Researcher: The target is a MarR family transcriptional regulator from Cytophagia, possibly a single domain of it: MSDEEFDVMDELYFVQPFDYLIEELEMTASELKEVLRGLLKRGWIKCFYNMNDEVFEDQLDFENAFQDYYYLATKTGLLAHNGR

The starting design is a 69-residue minibinder: SELERQLRQVKIDFVADNADKVFGLDDSKVTELLIGMQEVILAQMRRSSTPDEAELRRHFAAILERLRQ

Modelled complex:
């Protein structure tokens, strides 16, 4: 797990919207999108429409909707983060 | 954001301190755990600007034990 990935995963012990992550991390939107894409591909995070409604894989449109999603670490993501 | 960093660290530390129990849960229950812990933290923050870590950890433990049943 890279230092940037670790810093993002730290925030994602909480359900957080994209705009919150931009404000808290010193990353451009393009940089954050790239990190989130990698974490999502590895299965380390999942997406929500809001705090209550998970986006399942058959509904997920990361490339177009990434700024509107909330993010949270998965079990696998916590294992990878905790093992660092 | 300093308060948020402190609260994130309490969650991270709790997960690490209870790793065997937490990672014995399936993914859906880990998701429930994280959301439940966040709700506990948010509720305490509405009542106080200085969270009681011991009280938070007691609530976290109760959620974890319920999900392990």
């Amino acid at each position: 797990m890279s230092d940037e990935e670790f810093d993002v995963m730290d925030e994602l012990y909480f359900v957080q919207p994209f705009d919150y992550l931009i404000e808290e991390l010193e990353m451009t939107a393009s940089e954050l999108k790239e990190v989130l894409r990698g974490l999502l591909k590895r299965g380390w995070i999942k997406c929500f429409y809001n705090m209550n409604d998970e986006v399942f894989e058959d509904q997920l449109d990361f490339e177009n909707a990434f700024q509107d999603y909330y993010y949270l670490a998965t079990k696998t993501g916590l294992l990878a983060h905790n093992g660092r | 954001s300093e308060l948020e960093r402190q609260l994130r660290q309490v969650k991270i530390d709790f997960v690490a301190d209870n790793a065997d129990k937490v990672f014995g849960l399936d993914d859906s229950k880990v998701t429930e755990l994280l959301i439940g812990m966040q709700e506990v933290i948010l509720a305490q923050m509405r009542r106080s600007s200085t969270p009681d870590e011991a009280e938070l950890r007691r609530h976290f433990a109760a959620i974890l034990e319920r999900l392990r049943q």

What does the site look like?

Modeller: Two binder helices cover a largely hydrophobic patch that includes target Tyr13, Phe14, Val15, Phe48, Met51, Leu72 and Leu78. Target Asp10, Glu11 and Glu24 form an acidic flank, and Lys46 and Lys75 a basic one. All structures and binding outcomes here are computed, and none has been measured.

Researcher: With the starting design as our template, is Gln38Arg a downgrade?

Modeller: Yes, a predicted downgrade. Gln38, on the binder's second helix, rests against target Phe14, Val15 and Met51 and hydrogen-bonds to that valine's backbone. Arginine keeps the other two partners but loses the valine, perhaps because it is too long to make the same bond.

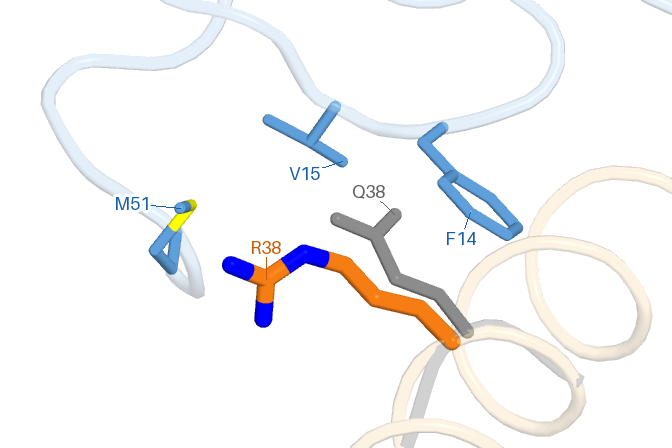
Gln38Arg, with the old side chain in gray, the new one in orange, and target Phe14, Val15 and Met51 in blue. Only one of the repeated predictions is pictured each time, with dashes for its possible hydrogen bonds; the description keeps to bonds found in a majority of the models.

Researcher: Is Ser1Ala a gain-of-affinity mutation?

Modeller: No, it reduces predicted affinity. The binder's N-terminal serine grazes target Glu24, while alanine makes no lasting contact. So faint an interaction hardly explains the loss.

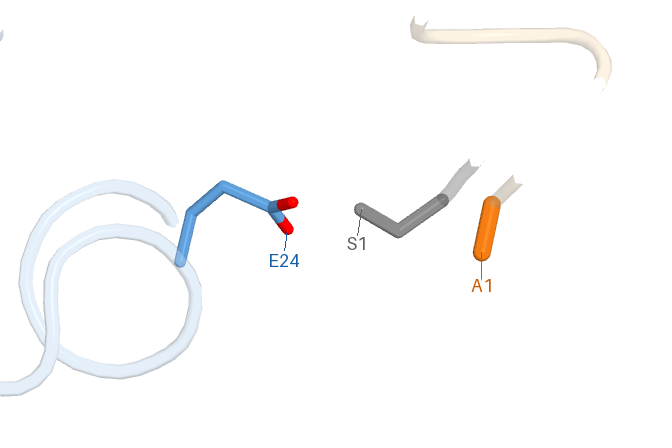
Ser1Ala beside target Glu24.

Researcher: Could Ser1Val + Ile12Leu give the binder a tighter hold?

Modeller: No, the modelled hold is looser. Valine gives up the glancing contact with target Glu24, and leucine, on the first helix, meets target Tyr13 as isoleucine does. Binder Lys11 stops packing against that tyrosine, while binder Glu39 and Leu42 reach target Met51. Neither mutation can be blamed alone.

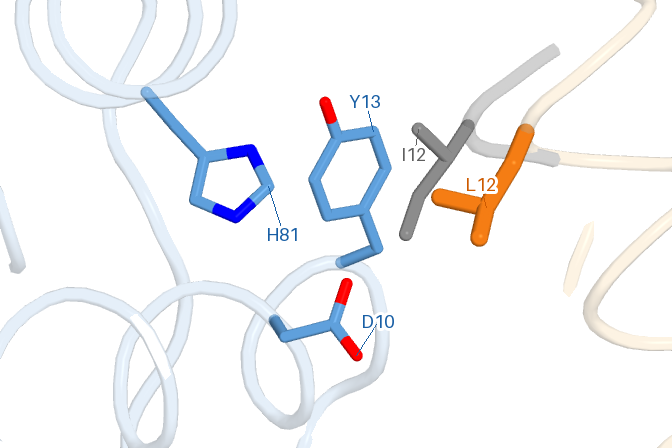
Ile12Leu with target Asp10, Tyr13 and His81.

Researcher: Should Gln38Phe be considered a downgrade?

Modeller: Yes, a large one in the predictions. The ring lies against target Phe14 and Met51, but loses target Val15 and cannot hydrogen-bond to its backbone. Extra hydrophobic surface seems a poor exchange for that bond.

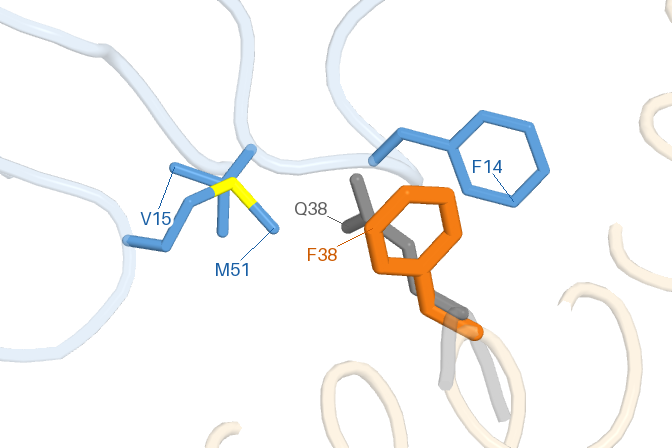
Gln38Phe with target Phe14, Val15 and Met51.

Researcher: Does Asp26Ser + Glu32Arg gain affinity?

Modeller: No, computed affinity is about unchanged, and the template stays. Either residue at binder loop position 26 only brushes target Lys75, and position 32 has no steady partner. Binder Asp27 loses its salt bridge to target Lys46 and its bond to the target Lys75 backbone, and binder Phe23 no longer packs against Lys75, at little apparent net cost.

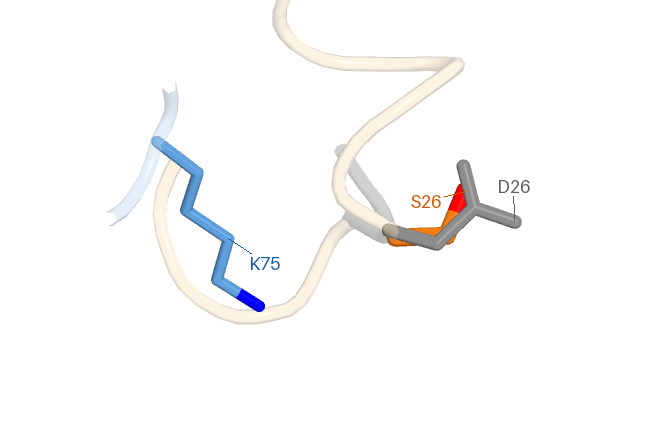
Asp26Ser near target Lys75.

Researcher: Could Ala19Gln + Gln38Leu tighten the hold?

Modeller: No, the predicted hold is far looser. Binder Gln19 adds a contact from the first helix to target Arg84. Leucine, like the other replacements at 38, keeps target Phe14 and Met51 but loses Val15 and the backbone bond, which makes it the likelier cause.

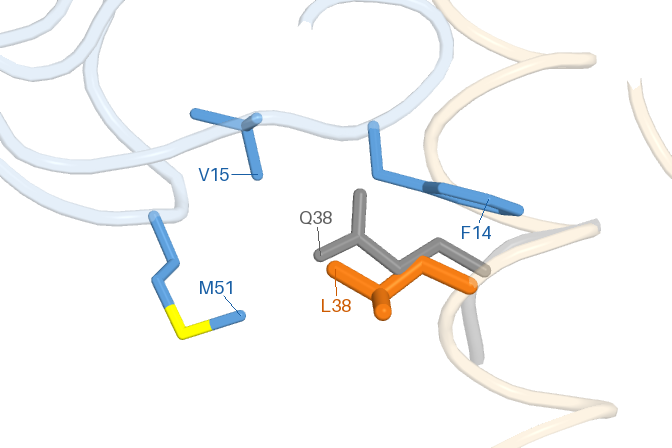
Gln38Leu with target Phe14, Val15 and Met51.

Researcher: Is Lys11Gln + Gln38Phe a step down from the template?

Modeller: Yes, a predicted step down, though smaller than with Gln38Phe alone. Binder Gln11 keeps lysine's hydrogen bond to the target Tyr13 backbone but leaves target Phe14, now the only partner of binder Phe38. Binder Arg8 gains a bond to target Tyr20 and binder Leu34 reaches target Tyr13, which may soften the loss, although binder Ile35 slips off target Phe48.

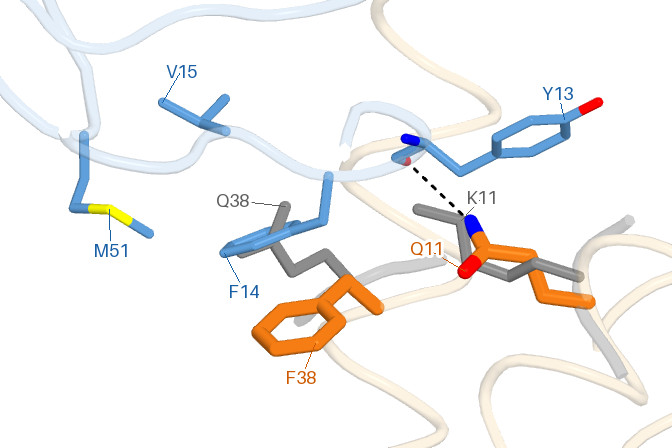
Lys11Gln + Gln38Phe with target Tyr13, Phe14, Val15 and Met51.

Researcher: Is Ala16Glu + Ala19Gln a gain-of-affinity pair?

Modeller: Yes, predicted affinity improves, and this becomes the template. Both first-helix side chains make only light contact: Glu16 with target Tyr13, where alanine grazed target Asn82, and Gln19 newly with target Asn82 and Arg84. Binder Glu39 and Leu42 settle against target Met51, while binder Lys11 loses its packing against target Tyr13. The benefit may be indirect, and cannot be assigned to either mutation.

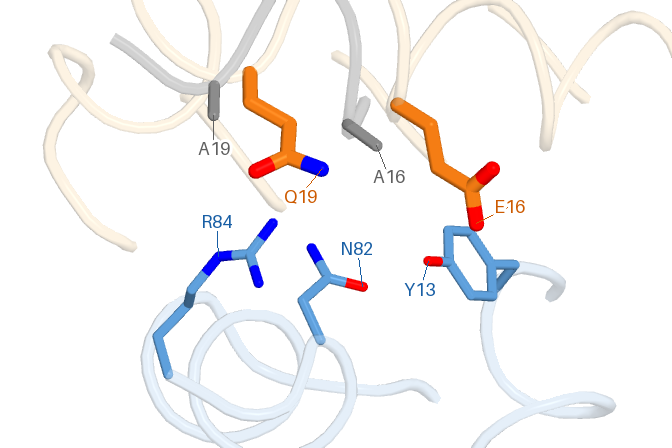
Ala16Glu + Ala19Gln with target Tyr13, Asn82 and Arg84.

Researcher: Could Lys11Ile + Val15Tyr give a firmer hold?

Modeller: No, a looser one is expected. Isoleucine packs against target Tyr13 and Phe14 but gives up lysine's bond to the Tyr13 backbone. Binder Tyr15 keeps valine's contact with target Tyr13 and extends to target Leu78. Binder Glu4 ends up near the like charge of target Glu24, and binder Glu39 leaves target Met51, so the added bulk may shift the fit.

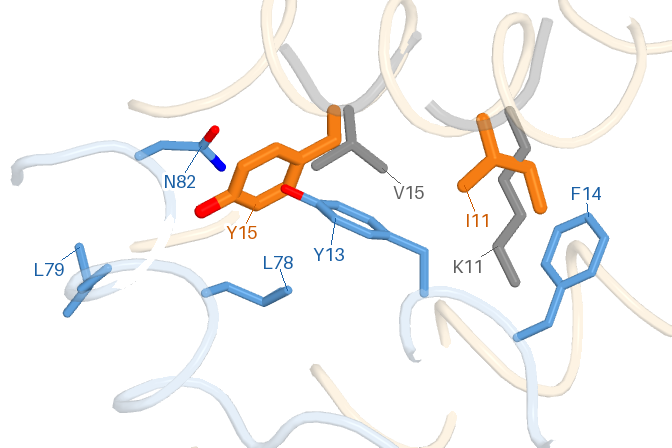
Lys11Ile + Val15Tyr with target Tyr13, Phe14, Leu78, Leu79 and Asn82.

Researcher: Would Arg8Leu + Gln38Leu count as a downgrade?

Modeller: Yes, a severe predicted downgrade, and the binder cannot be placed reliably on the target. In the template, binder Arg8 forms a salt bridge with target Glu11, and binder Gln38 bonds to the target Val15 backbone. Leucine can do neither, so each helix plausibly loses a polar anchor.

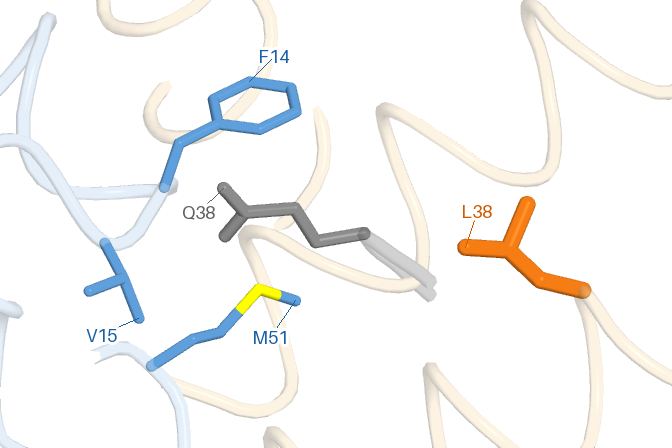
Gln38Leu laid onto the template's pose, with target Phe14, Val15 and Met51.

Researcher: Does Arg8Met + Lys11Trp raise affinity?

Modeller: No, it lowers computed affinity. Both new side chains touch target Phe14, and tryptophan also covers target Tyr13, but the old salt bridge and backbone bond from these positions are gone. Binder Arg5 now pairs with target Glu11 and Glu24, while binder Asp27 loses its polar links at the basic flank. The new contacts apparently fail to compensate.

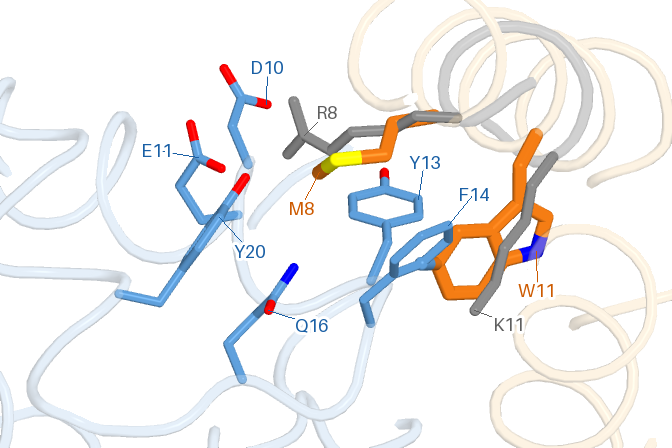
Arg8Met + Lys11Trp with target residues including Glu11, Tyr13 and Phe14.

Researcher: Could Leu7His strengthen the hold?

Modeller: No, the modelled hold stays similar, and the template keeps leucine. Neither side chain at this first-helix position steadily engages the target, which probably explains the tolerance.

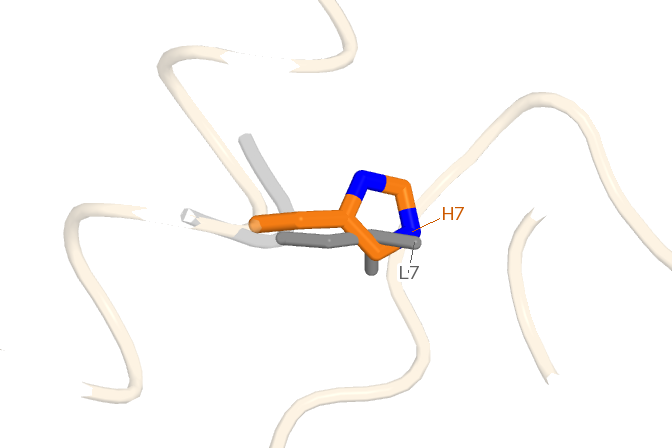
Leu7His, with no target residue close enough to draw.

Researcher: Is Leu25Trp + Ile35Asp a downgrade?

Modeller: Yes, a large computed downgrade, with no dependable bound arrangement. In the template, the backbone of binder loop residue Leu25 bonds to target Lys75, and binder Ile35 sits on target Phe48 and Met51. Burying aspartate's charge on that greasy surface is probably costly, though tryptophan may also disturb the loop.

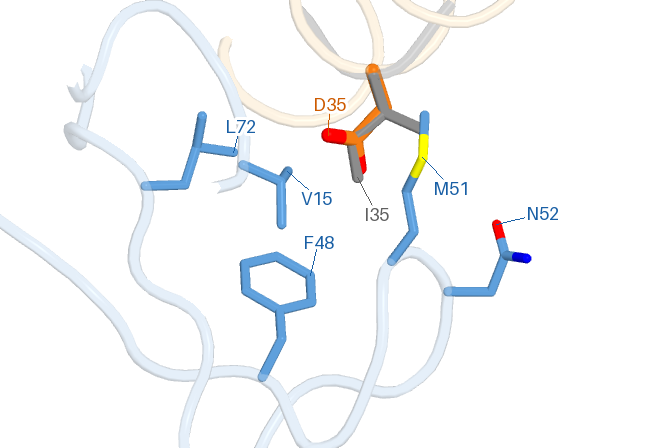
Ile35Asp laid onto the template's pose, with target residues including Phe48, Met51 and Leu72.

Researcher: Is Asp27Pro a gain-of-affinity mutation?

Modeller: No, predicted affinity falls. Early in the binder's second helix, proline still touches target Lys75, but loses aspartate's bond to that backbone and its salt bridge with target Lys46. Binder Glu39 and Leu42 also leave target Met51. Since Asp26Ser + Glu32Arg tolerates losing the same polar links, proline may do its harm partly by repositioning the helix.

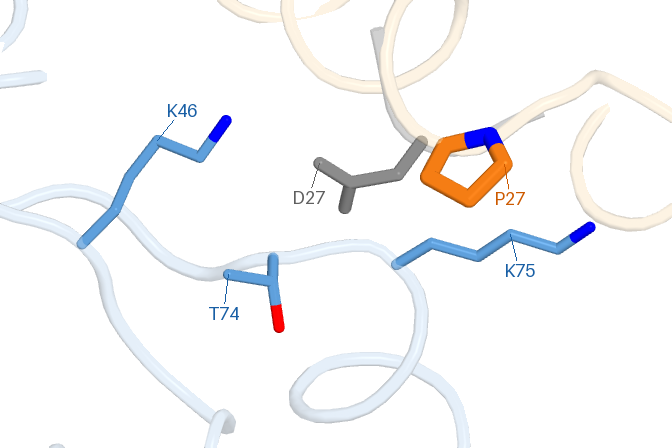
Asp27Pro with target Lys46, Thr74 and Lys75.

Researcher: Could Lys11Val give a tighter hold?

Modeller: Yes, a tighter predicted hold, and this becomes the template. Valine trades the bond to the target Tyr13 backbone for packing against that residue, keeps target Phe14, and binder Ile35 now reaches target Val15. A compact hydrophobic side chain seems to suit the aromatic pair. Isoleucine has the same partners in Lys11Ile + Val15Tyr, which casts suspicion on the tyrosine there without proving it responsible.

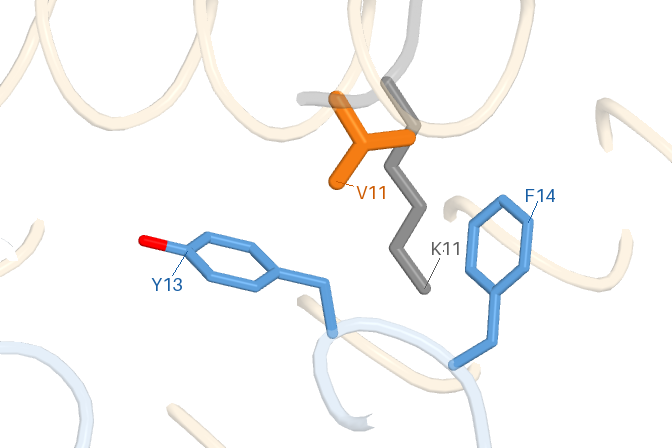
Lys11Val with target Tyr13 and Phe14.

Researcher: Should Arg8Glu + Val15Lys be considered a downgrade?

Modeller: Yes, the predictions show a steep one. Binder Glu8 still touches target Phe14, but loses arginine's bond to the target Asp10 backbone and faces target Glu11 with a like charge in place of a salt bridge. Binder Lys15 keeps the contact with target Tyr13 while bringing charge to a hydrophobic spot, and binder Ile35 leaves target Val15. Both mutations could contribute.

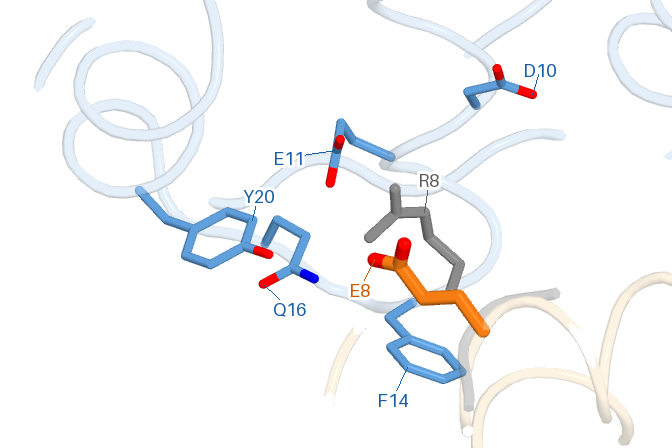
Arg8Glu with target Asp10, Glu11, Phe14, Gln16 and Tyr20.

Researcher: Does Leu7His gain affinity on this template?

Modeller: No, expected affinity is essentially unchanged, and leucine stays. Either side chain merely skims target Phe14, consistent with a position at the interface's edge.

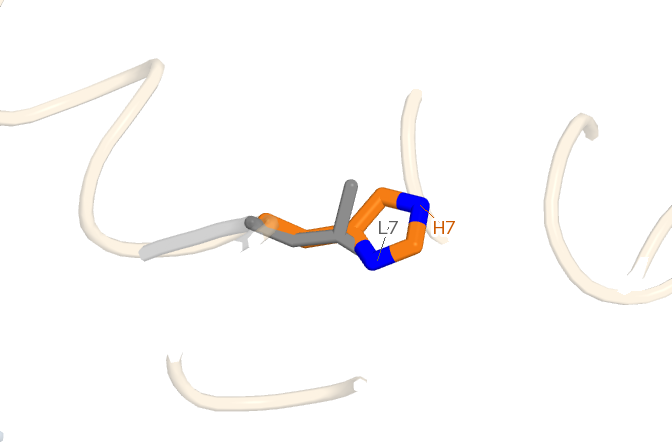
Leu7His, with no target residue near enough to be shown.

Researcher: Could Glu16Ala + Ile41Ser tighten the hold?

Modeller: Yes, the modelled hold is tighter, and this becomes the template. Binder Glu16 has no steady partner by now, and the restored alanine grazes target Asn82. On the second helix, serine only brushes target Phe14, which isoleucine packed against. Binder Glu4 moves onto that ring, and binder Gln19 onto target Asn82. Smaller side chains may let the binder seat better, but their separate effects are unknown.

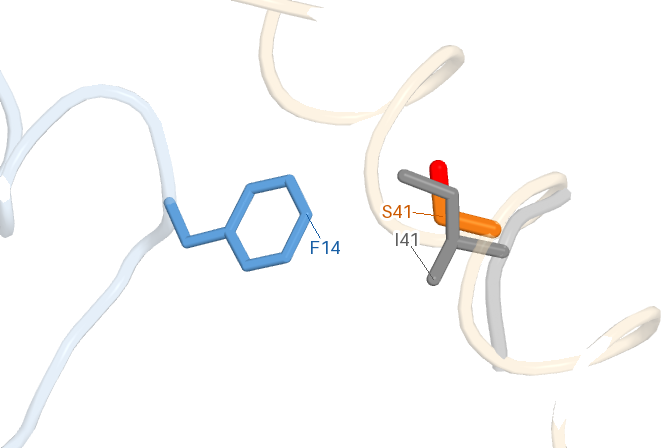
Ile41Ser beside target Phe14.

Researcher: Is Glu4Arg + Gln19Ala a downgrade?

Modeller: No, it is predicted to be a lateral move, so the template stays. Like glutamate, binder Arg4 touches target Phe14 and Tyr20 and hydrogen-bonds to target Gln16. Alanine gives up target Asn82. Binder Arg8 gains a salt bridge with target Asp10, while binder Phe23 and Ile35 lose some packing, so gains and losses may cancel.

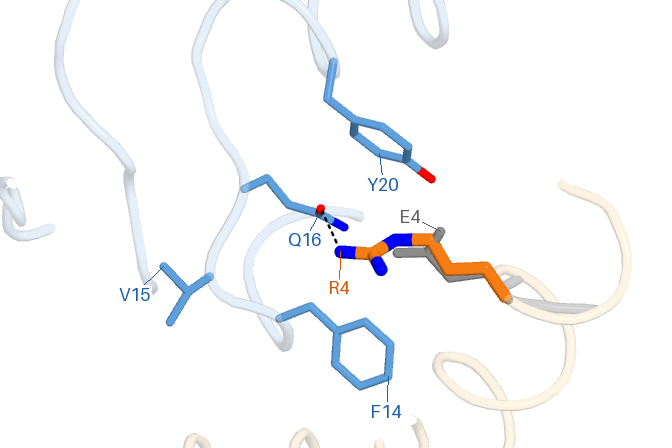
Glu4Arg with target Phe14, Val15, Gln16 and Tyr20.

Researcher: Which design is best overall?

Modeller: The one that differs from the start by Lys11Val + Ala19Gln + Ile41Ser. It is predicted to bind far better than the start, with a confidently modelled interface: SELERQLRQVVIDFVADNQDKVFGLDDSKVTELLIGMQEVSLAQMRRSSTPDEAELRRHFAAILERLRQ

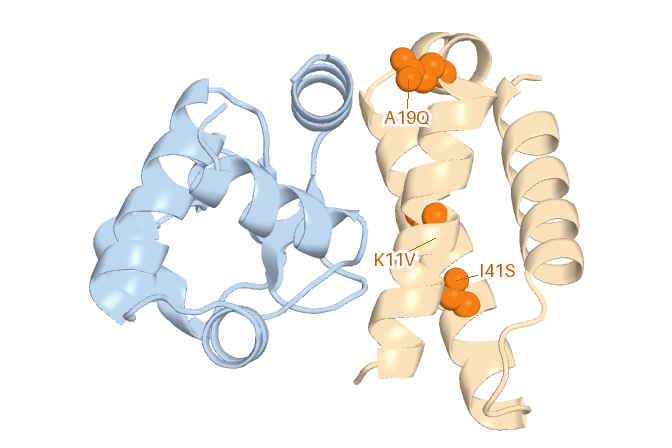
The whole final complex, with the target in pale blue, the binder in pale orange, and side chains that differ from the start as orange spheres.

Researcher: What does this target want from a binder?

Modeller: The predictions favor a hydrophobic face with polar anchors. On the binder's first helix, that means arginine at 8 for target Asp10 and Glu11, and compact nonpolar residues at 11, 12 and 15 around target Tyr13 and Phe14. Binder Phe23, Leu34 and Ile35 cover the target's leucines and Phe48, though none is varied alone. On the second helix, the predictions favor glutamine at 38 for the target Val15 backbone, and aspartate at 27 facing target Lys46 and Lys75. Binder Gln19 and Ser41 are supported only in combinations, and position 7 tolerates histidine.

They argue against arginine or hydrophobic replacements at binder position 38, proline at 27 and, for unclear reasons, replacing Ser1. On the less direct evidence of paired mutations, they also disfavor removing or reversing the charge at 8, bulky aromatics at 11 or 15, and charged side chains at 15 or 35.